Minibinder variants against a Myxococcales DUF1232 domain

A proline marked the site on this target, the DUF1232 domain-containing protein of a Myxococcales bacterium. It sat at the start of a helix, with hydrophobic side chains beside it and charged ones on either flank. All structures and binding outcomes here were computed, with no affinity measurements behind them.

Target sequence: MALSQHASELFDSLCKDFEPVHLIHLKDEMRAQLDNFREAANEHEMLPIDLAQELHDKLNVLFRQMGTYSPEQQRLVVGAARYFVSEQDEYPDTETILGLDDDVSVFNHVVALLGRDDLRMHY

Starting binder: SIVELVKKIFKVFKERGNDKAIKKLKKIIRKFVKGKIGIKEFLNQLSYLILANDVDDDISSMAVKAYKEASDGGYDDLYEALSKLVN

The two are predicted to dock like this:
């Protein structure tokens, strides 16, 4: 599935340099975002909590293997994680299904580039 | 501090019985105290070890503080303290 122009531009802006110590914090932020989604799901019947859980868990698989990737590949993984933890604009999107569609598309783009089709998500 | 971060990582691996991770941690420390890697690379290698082993006991704030301490300089006692942890 091809990325929208907005998703591609935001993702590219997030694929920037990092210090490895900040990945530990980003991992904490990924967990916090999943908790935020779970809390929101208690309020909204249409929220795909299983999809959010899967995305979080698969990003963590990539994080455990971070030391094995090239610097360029690491930036791609970091970009996908930053995309997941960020809101796509300054205002919360109450239709989280649409927001997760972009998140999953970004993740699938990254795992394809890493040659990790075993992690590809279906939504 | 950096020493406190390293002690915490040792504690986590010891509690899990993860001898492989303990050996890796000791190797990273030995590289640093022998001058084979600098402080930034030492902390980078620690960070990847933390990620690879899911060390998740509120360690992120401790790691960030250790990284800031490294950026600010002043490590005269660090080599001696870390050498004791691997001997």
């Amino acid at each position: 599935m091809a990325l929208s122009q907005h998703a591609s531009e935001l993702f590219d802006s997030l694929c920037k340099d990092f210090e490895p110590v900040h990945l530990i914090h980003l991992k904490d932020e990924m967990r916090a975002q999943l908790d935020n989604f779970r809390e929101a799901a208690n309020e909204h019947e249409m929220l795909p909590i299983d999809l959010a859980q899967e995305l979080h868990d698969k990003l963590n698989v990539l994080f455990r293997q971070m030391g094995t990737y090239s610097p360029e590949q690491q930036r791609l993984v970091v970009g996908a994680a930053r995309y997941f933890v960020s809101e796509q604009d300054e205002y919360p999107d109450t239709e989280t299904i649409l927001g997760l569609d972009d998140d999953v598309s970004v993740f699938n783009h990254v795992v394809a580039l890493l040659g990790r089709d075993d992690l590809r998500m279906h939504y | 501090s950096i020493v406190e971060l390293v002690k915490k990582i040792f504690k986590v691996f010891k509690e899990r019985g993860n001898d492989k991770a303990i050996k890796k941690l000791k190797k990273i420390i030995r590289k640093f105290v022998k001058g084979k890697i600098g402080i930034k690379e030492f902390l980078n290698q620690l960070s990847y070890l933390i990620l690879a082993n899911d060390v998740d006991d509120d360690i992120s704030s401790m790691a960030v503080k250790a990284y800031k301490e490294a950026s600010d300089g002043g490590y005269d006692d660090l080599y001696e303290a870390l050498s004791k942890l691997v001997n």

The 87-residue binder engaged mainly through helices 3 and 4. Its Tyr48 lay against target Pro20, Met66 and Gly67, and its Leu51 against target Leu23, Ile24 and Phe63. A script chose the swaps, and each variant was built on and compared with the reference, the best design up to that point.

1. The variant with p.Leu51Lys, p.Ser60Glu and p.Tyr67Glu was predicted to bind far worse. All three binder positions had touched hydrophobic target residues, including Val21 and Ile24. No reliable complex emerged, perhaps because burying charges there was costly.

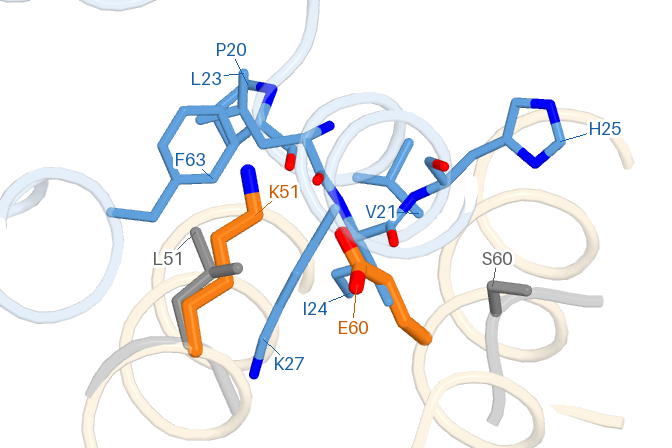
Swaps p.Leu51Lys and p.Ser60Glu, overlaid on the reference pose near target Leu23, Ile24 and Phe63, with old side chains gray, new ones orange and target residues blue. Here and below, any dashes link polar atoms that lie close in one sampled model; a bond that most other predictions lack is treated as absent in the text.

2. Together, p.Ser47Gly, p.Ala52Arg and p.Asp56Phe were strongly disfavored by the calculation. Binder Ser47 had rested on target Pro20, Ala52 had grazed target Arg64, and Asp56 had no lasting partner. Glycine may have loosened helix 3, or the arginines repelled each other, but the pose was too uncertain to tell.

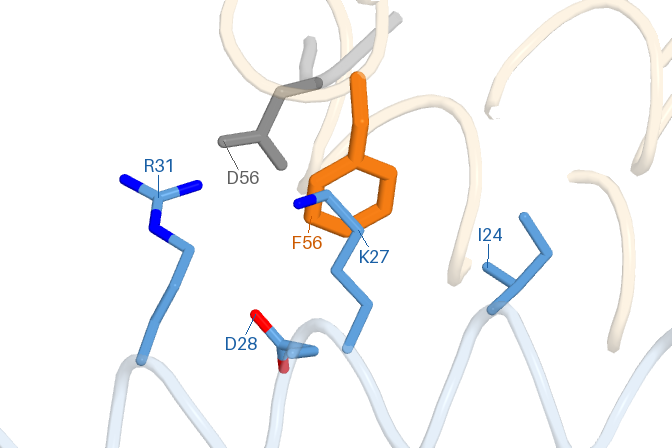
Swap p.Asp56Phe, with target Ile24, Lys27, Asp28 and Arg31.

3. With p.Lys20Glu and p.Ser60Ala, predicted binding was essentially unchanged, and the reference stayed. Binder position 20, in helix 2, remained outside the interface. Ala60 gave up serine's hydrogen bond to target Asp28 but touched target His25 as well as Ile24, suggesting that the hydroxyl was dispensable.

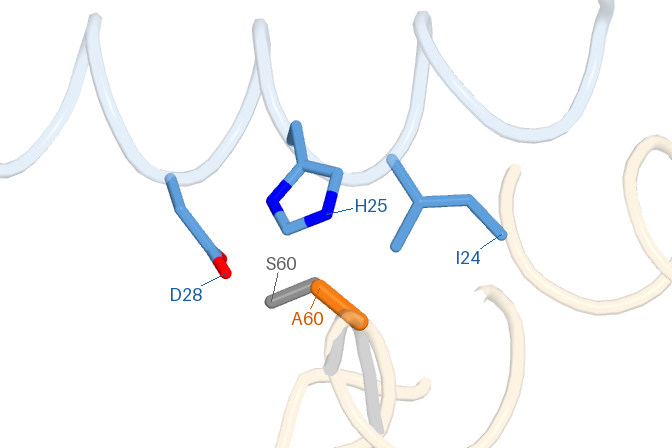
Swap p.Ser60Ala, with target Ile24, His25 and Asp28.

4. Combining p.Ser47Asn, p.Ile50Leu and p.Asp54Trp gave a much poorer predicted binder. Binder Ile50 had leaned on target Ile24, and Asp54, in the loop between helices 3 and 4, had formed salt bridges with target Lys27 and Arg64. Tryptophan could not replace that charge, although without a dependable pose no single swap could be blamed.

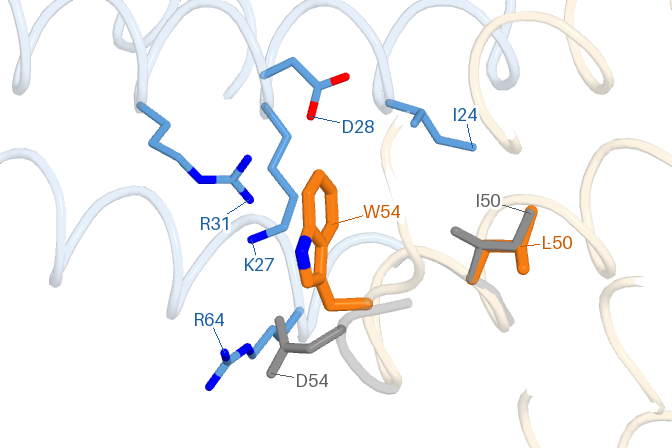
Swaps p.Asp54Trp and p.Ile50Leu, with target Ile24, Lys27 and Arg64.

5. The predicted effect of p.Lys40Asp with p.Ala52Ser was strongly negative. Binder Lys40 had formed a salt bridge with target Glu19, whereas aspartate, sharing the glutamate's charge, found no partner. Ser52 only brushed target Arg64, as alanine had. Binder Ser60 also lost target Ile24 and Asp28, so the disturbance reached helix 4.

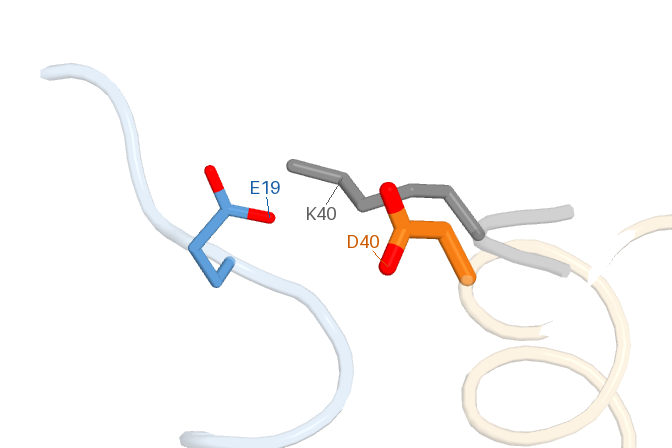
Swap p.Lys40Asp, with target Glu19.

6. A variant carrying p.Tyr48Leu and p.Tyr67Phe was predicted to bind more weakly. Binder Leu48 kept target Pro20 and Met66 but lost Gly67 and the hydrogen bond to Gln74, while Phe67 still covered target Val21. The shorter reach at 48 was a plausible cause, though binder Asp54 also lost its salt bridge to target Lys27.

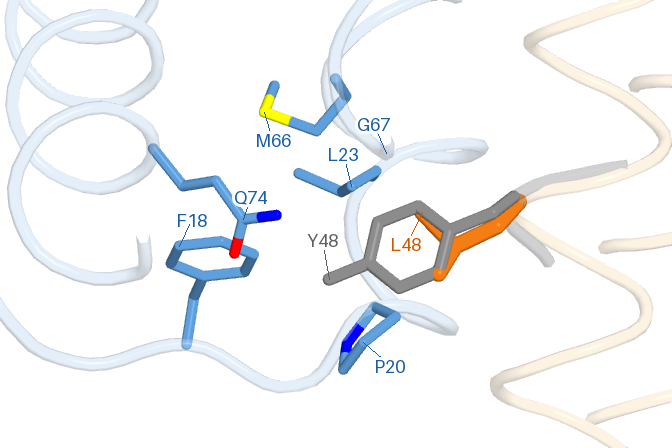
Swap p.Tyr48Leu, with target Pro20, Met66, Gly67 and Gln74.

7. The calculation disfavored p.Ala52Asp with p.Val64Met. Binder Met64 settled against target Val21 and His22, where valine had only skimmed Val21. Asp52 gained no salt bridge to target Arg64, and binder Tyr48 lost target Met66. The extra packing by methionine apparently did not offset the other changes.

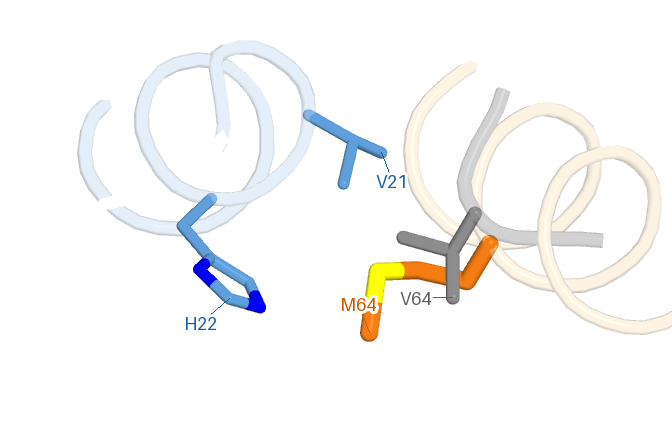
Swap p.Val64Met, with target Val21 and His22.

8. Pairing p.Ser47Gly with p.Leu51Ile made predicted binding much weaker. Binder Ile51 kept leucine's partners, target Leu23, Ile24 and Phe63, but Gly47 hardly reached target Pro20, and Ser60 lost target Ile24 and Asp28. Both glycine and β-branched isoleucine suit helices less well than leucine does, so helix 3 may have suffered.

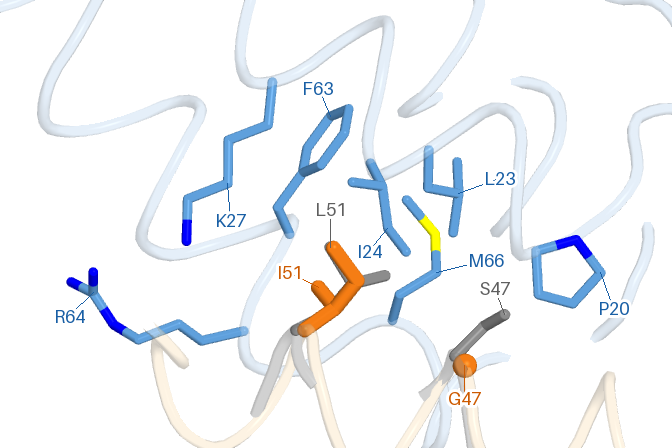
Swaps p.Leu51Ile and p.Ser47Gly, with target Pro20, Leu23, Ile24 and Phe63.

9. With p.Asn44Trp, p.Ser47Tyr and p.Ile59Tyr, the binder was predicted to bind far worse. Its Asn44 and Ser47 had both sat against target Pro20, and Ile59 had just reached target Ile24. The complex could not be placed reliably, possibly because large rings crowded the proline.

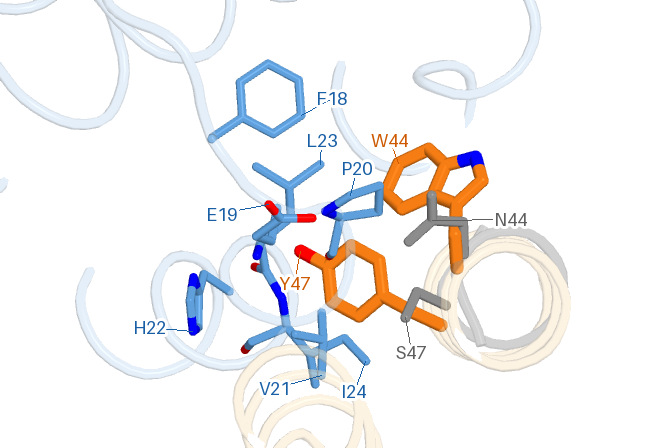
Swaps p.Asn44Trp and p.Ser47Tyr, overlaid on the reference pose near target Glu19, Pro20 and Val21.

10. The variant with p.Ser60Ala and p.Ala66Leu was predicted to bind better and became the reference. Binder Ala60 kept target Ile24 without the bond to Asp28, and Leu66 made no steady target contact. Binder Asn44 gained hydrogen bonds to target Glu19 and the Val21 backbone, Ser47 moved from target Pro20 to Val21, and Leu51 lost target Ile24. Since Ala60 had brought no gain alongside p.Lys20Glu, Leu66 may have helped indirectly, but neither swap was tested alone.

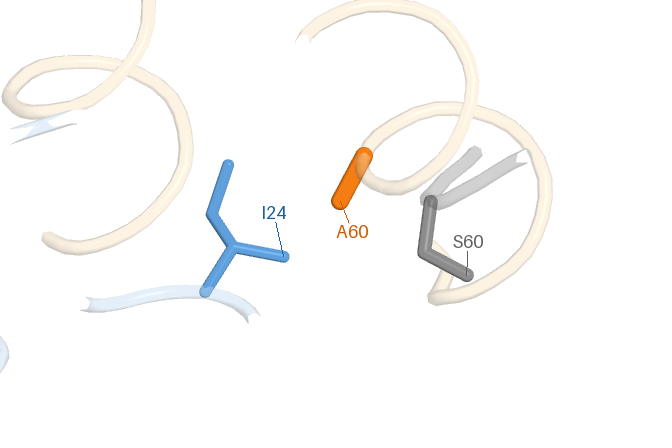
Swap p.Ser60Ala beside target Ile24, with the old binder overlaid on the new pose.

11. Adding p.Ile50Ala, p.Ala52Trp and p.Asp54His had a large negative predicted effect, and no trustworthy pose resulted. Alanine shortened the binder side chain that had met target Ile24, tryptophan added bulk near target Arg64, and histidine removed the acid paired with target Lys27 and Arg64. Any of these could have contributed.

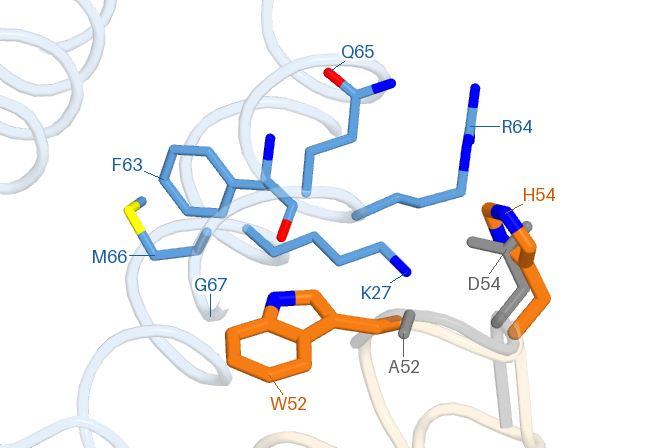
Swaps p.Ala52Trp and p.Asp54His, overlaid on the reference pose near target Lys27, Phe63 and Arg64.

12. Adding p.Asp54Glu, p.Asp57Met and p.Ser61His gave a better predicted binder, which became the reference. Binder Asp57 had sat close to the like-charged target Asp28, whereas Met57 lay against target Ile24 and Lys27. His61 hydrogen-bonded to target Asp28, where serine had made no contact. Relieving the repulsion and adding these contacts probably outweighed the losses: binder Glu54 touched target Arg64 without the former salt bridges, and Ile50 left target Ile24.

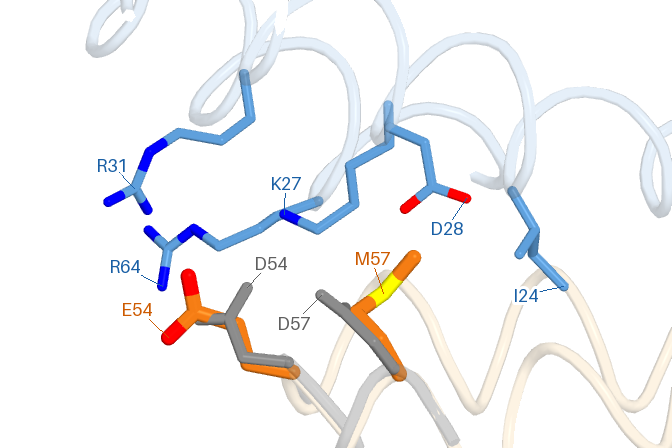
Swaps p.Asp57Met and p.Asp54Glu, with target Ile24, Lys27, Asp28 and Arg64.

13. Swaps p.Ala60Arg and p.Ala63Glu were heavily disfavored by the calculation. Binder Arg60 met target His25 instead of Ile24, and Glu63 lost alanine's light contact with target Val21 and Ile24. The pose shifted, costing binder Asn44 its hydrogen bonds and Met57 its contact with target Ile24. Long, charged side chains seemed ill suited to this close approach of helix 4.

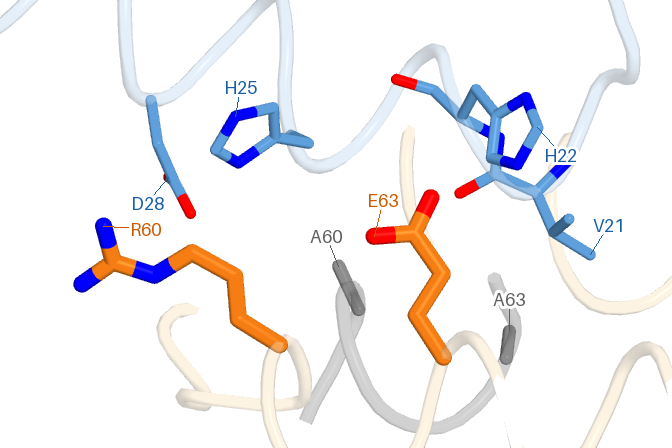
Swaps p.Ala60Arg and p.Ala63Glu near target Val21, His25 and Asp28, with the old binder overlaid on the new pose.

14. The combination of p.Ser47Leu, p.Tyr48Phe and p.Glu54Ser was predicted to bind much more weakly. Binder Leu47 spread across target Pro20, Val21 and Ile24, and Ser54 still touched target Arg64. Phe48 packed broadly but could not hydrogen-bond to target Gln74. Binder Asn44 also lost its hydrogen bonds, and Met57 left target Ile24, so the added hydrophobic contact may have displaced more useful interactions.

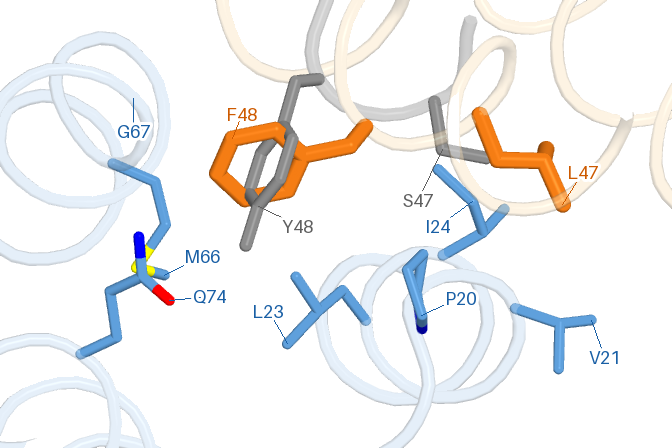
Swaps p.Tyr48Phe and p.Ser47Leu, with target Pro20, Val21, Ile24, Met66 and Gln74.

15. Swaps p.Asn44Phe, p.Ala60Ser and p.Tyr67Trp produced a far poorer predicted binder. Binder Phe44 covered target Phe18, Glu19, Pro20 and Leu23 but lacked asparagine's hydrogen bonds. Trp67 lost tyrosine's bond to target Glu19, and Ser60 scarcely reached target Ile24. Again, wider packing did not appear to compensate for lost polar contacts.

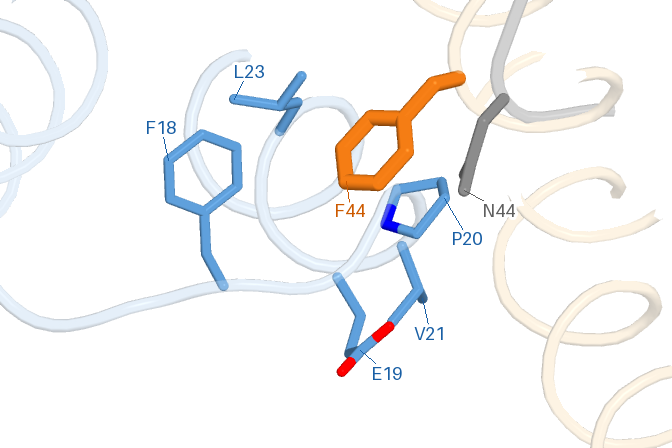
Swap p.Asn44Phe, with target Phe18, Glu19, Pro20 and Leu23.

16. For p.Ser47Glu, p.Met57Gln and p.Val64Asn, the predicted effect was sharply negative. Binder Ser47 had touched target Val21, Met57 had covered target Ile24 and Lys27, and Val64 had met target Val21, Ile24 and His25. No convincing pose was found, consistent with a poor match between the new polar groups and this greasy surface.

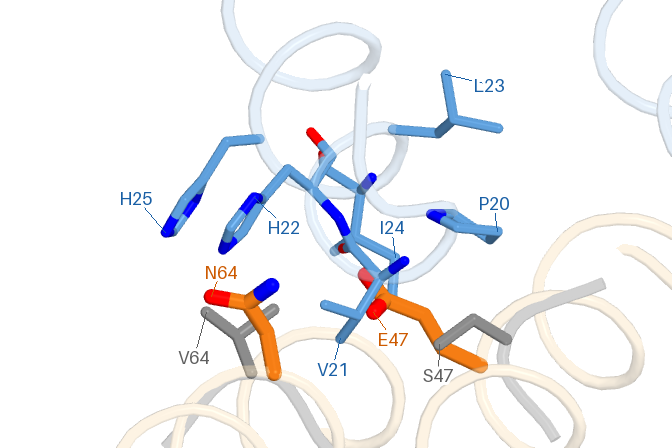
Swaps p.Val64Asn and p.Ser47Glu, overlaid on the reference pose near target Val21, Ile24 and His25.

The best design overall was variant 12, carrying p.Asp54Glu, p.Asp57Met, p.Ser60Ala, p.Ser61His and p.Ala66Leu. It was predicted to bind far better than the starting design, with a confidently modelled interface.

Final binder: SIVELVKKIFKVFKERGNDKAIKKLKKIIRKFVKGKIGIKEFLNQLSYLILANEVDMDIAHMAVKLYKEASDGGYDDLYEALSKLVN

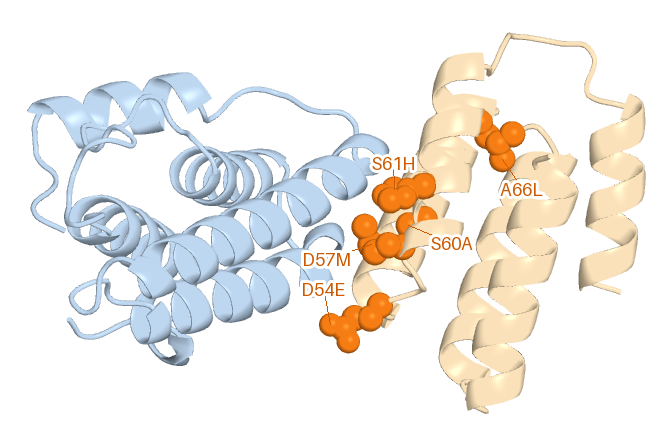
The final complex, with the target pale blue, the binder pale orange and side chains that differ from the start as orange spheres.

The predictions favored a close hydrophobic fit around target Val21, Leu23 and Ile24, supplied by binder Leu51, Met57, Val64 and a small Ala60. Around it they favored hydrogen-bonding side chains: binder Asn44 and Tyr67 for target Glu19, His61 for target Asp28, and Tyr48, which lay across target Pro20, Met66 and Gly67 and bonded to Gln74. Serine remained the choice at binder position 47, where every variant with a smaller or larger residue was disfavored. Glutamate at 54 was accepted beside target Arg64 even without a salt bridge.

The calculations argued against binder acids facing target Glu19 or Asp28, charges on the hydrophobic patch, bulky rings at binder positions 44 and 47, and trading hydrogen bonds for extra packing. Because every variant combined swaps, these single-position preferences remained inferences.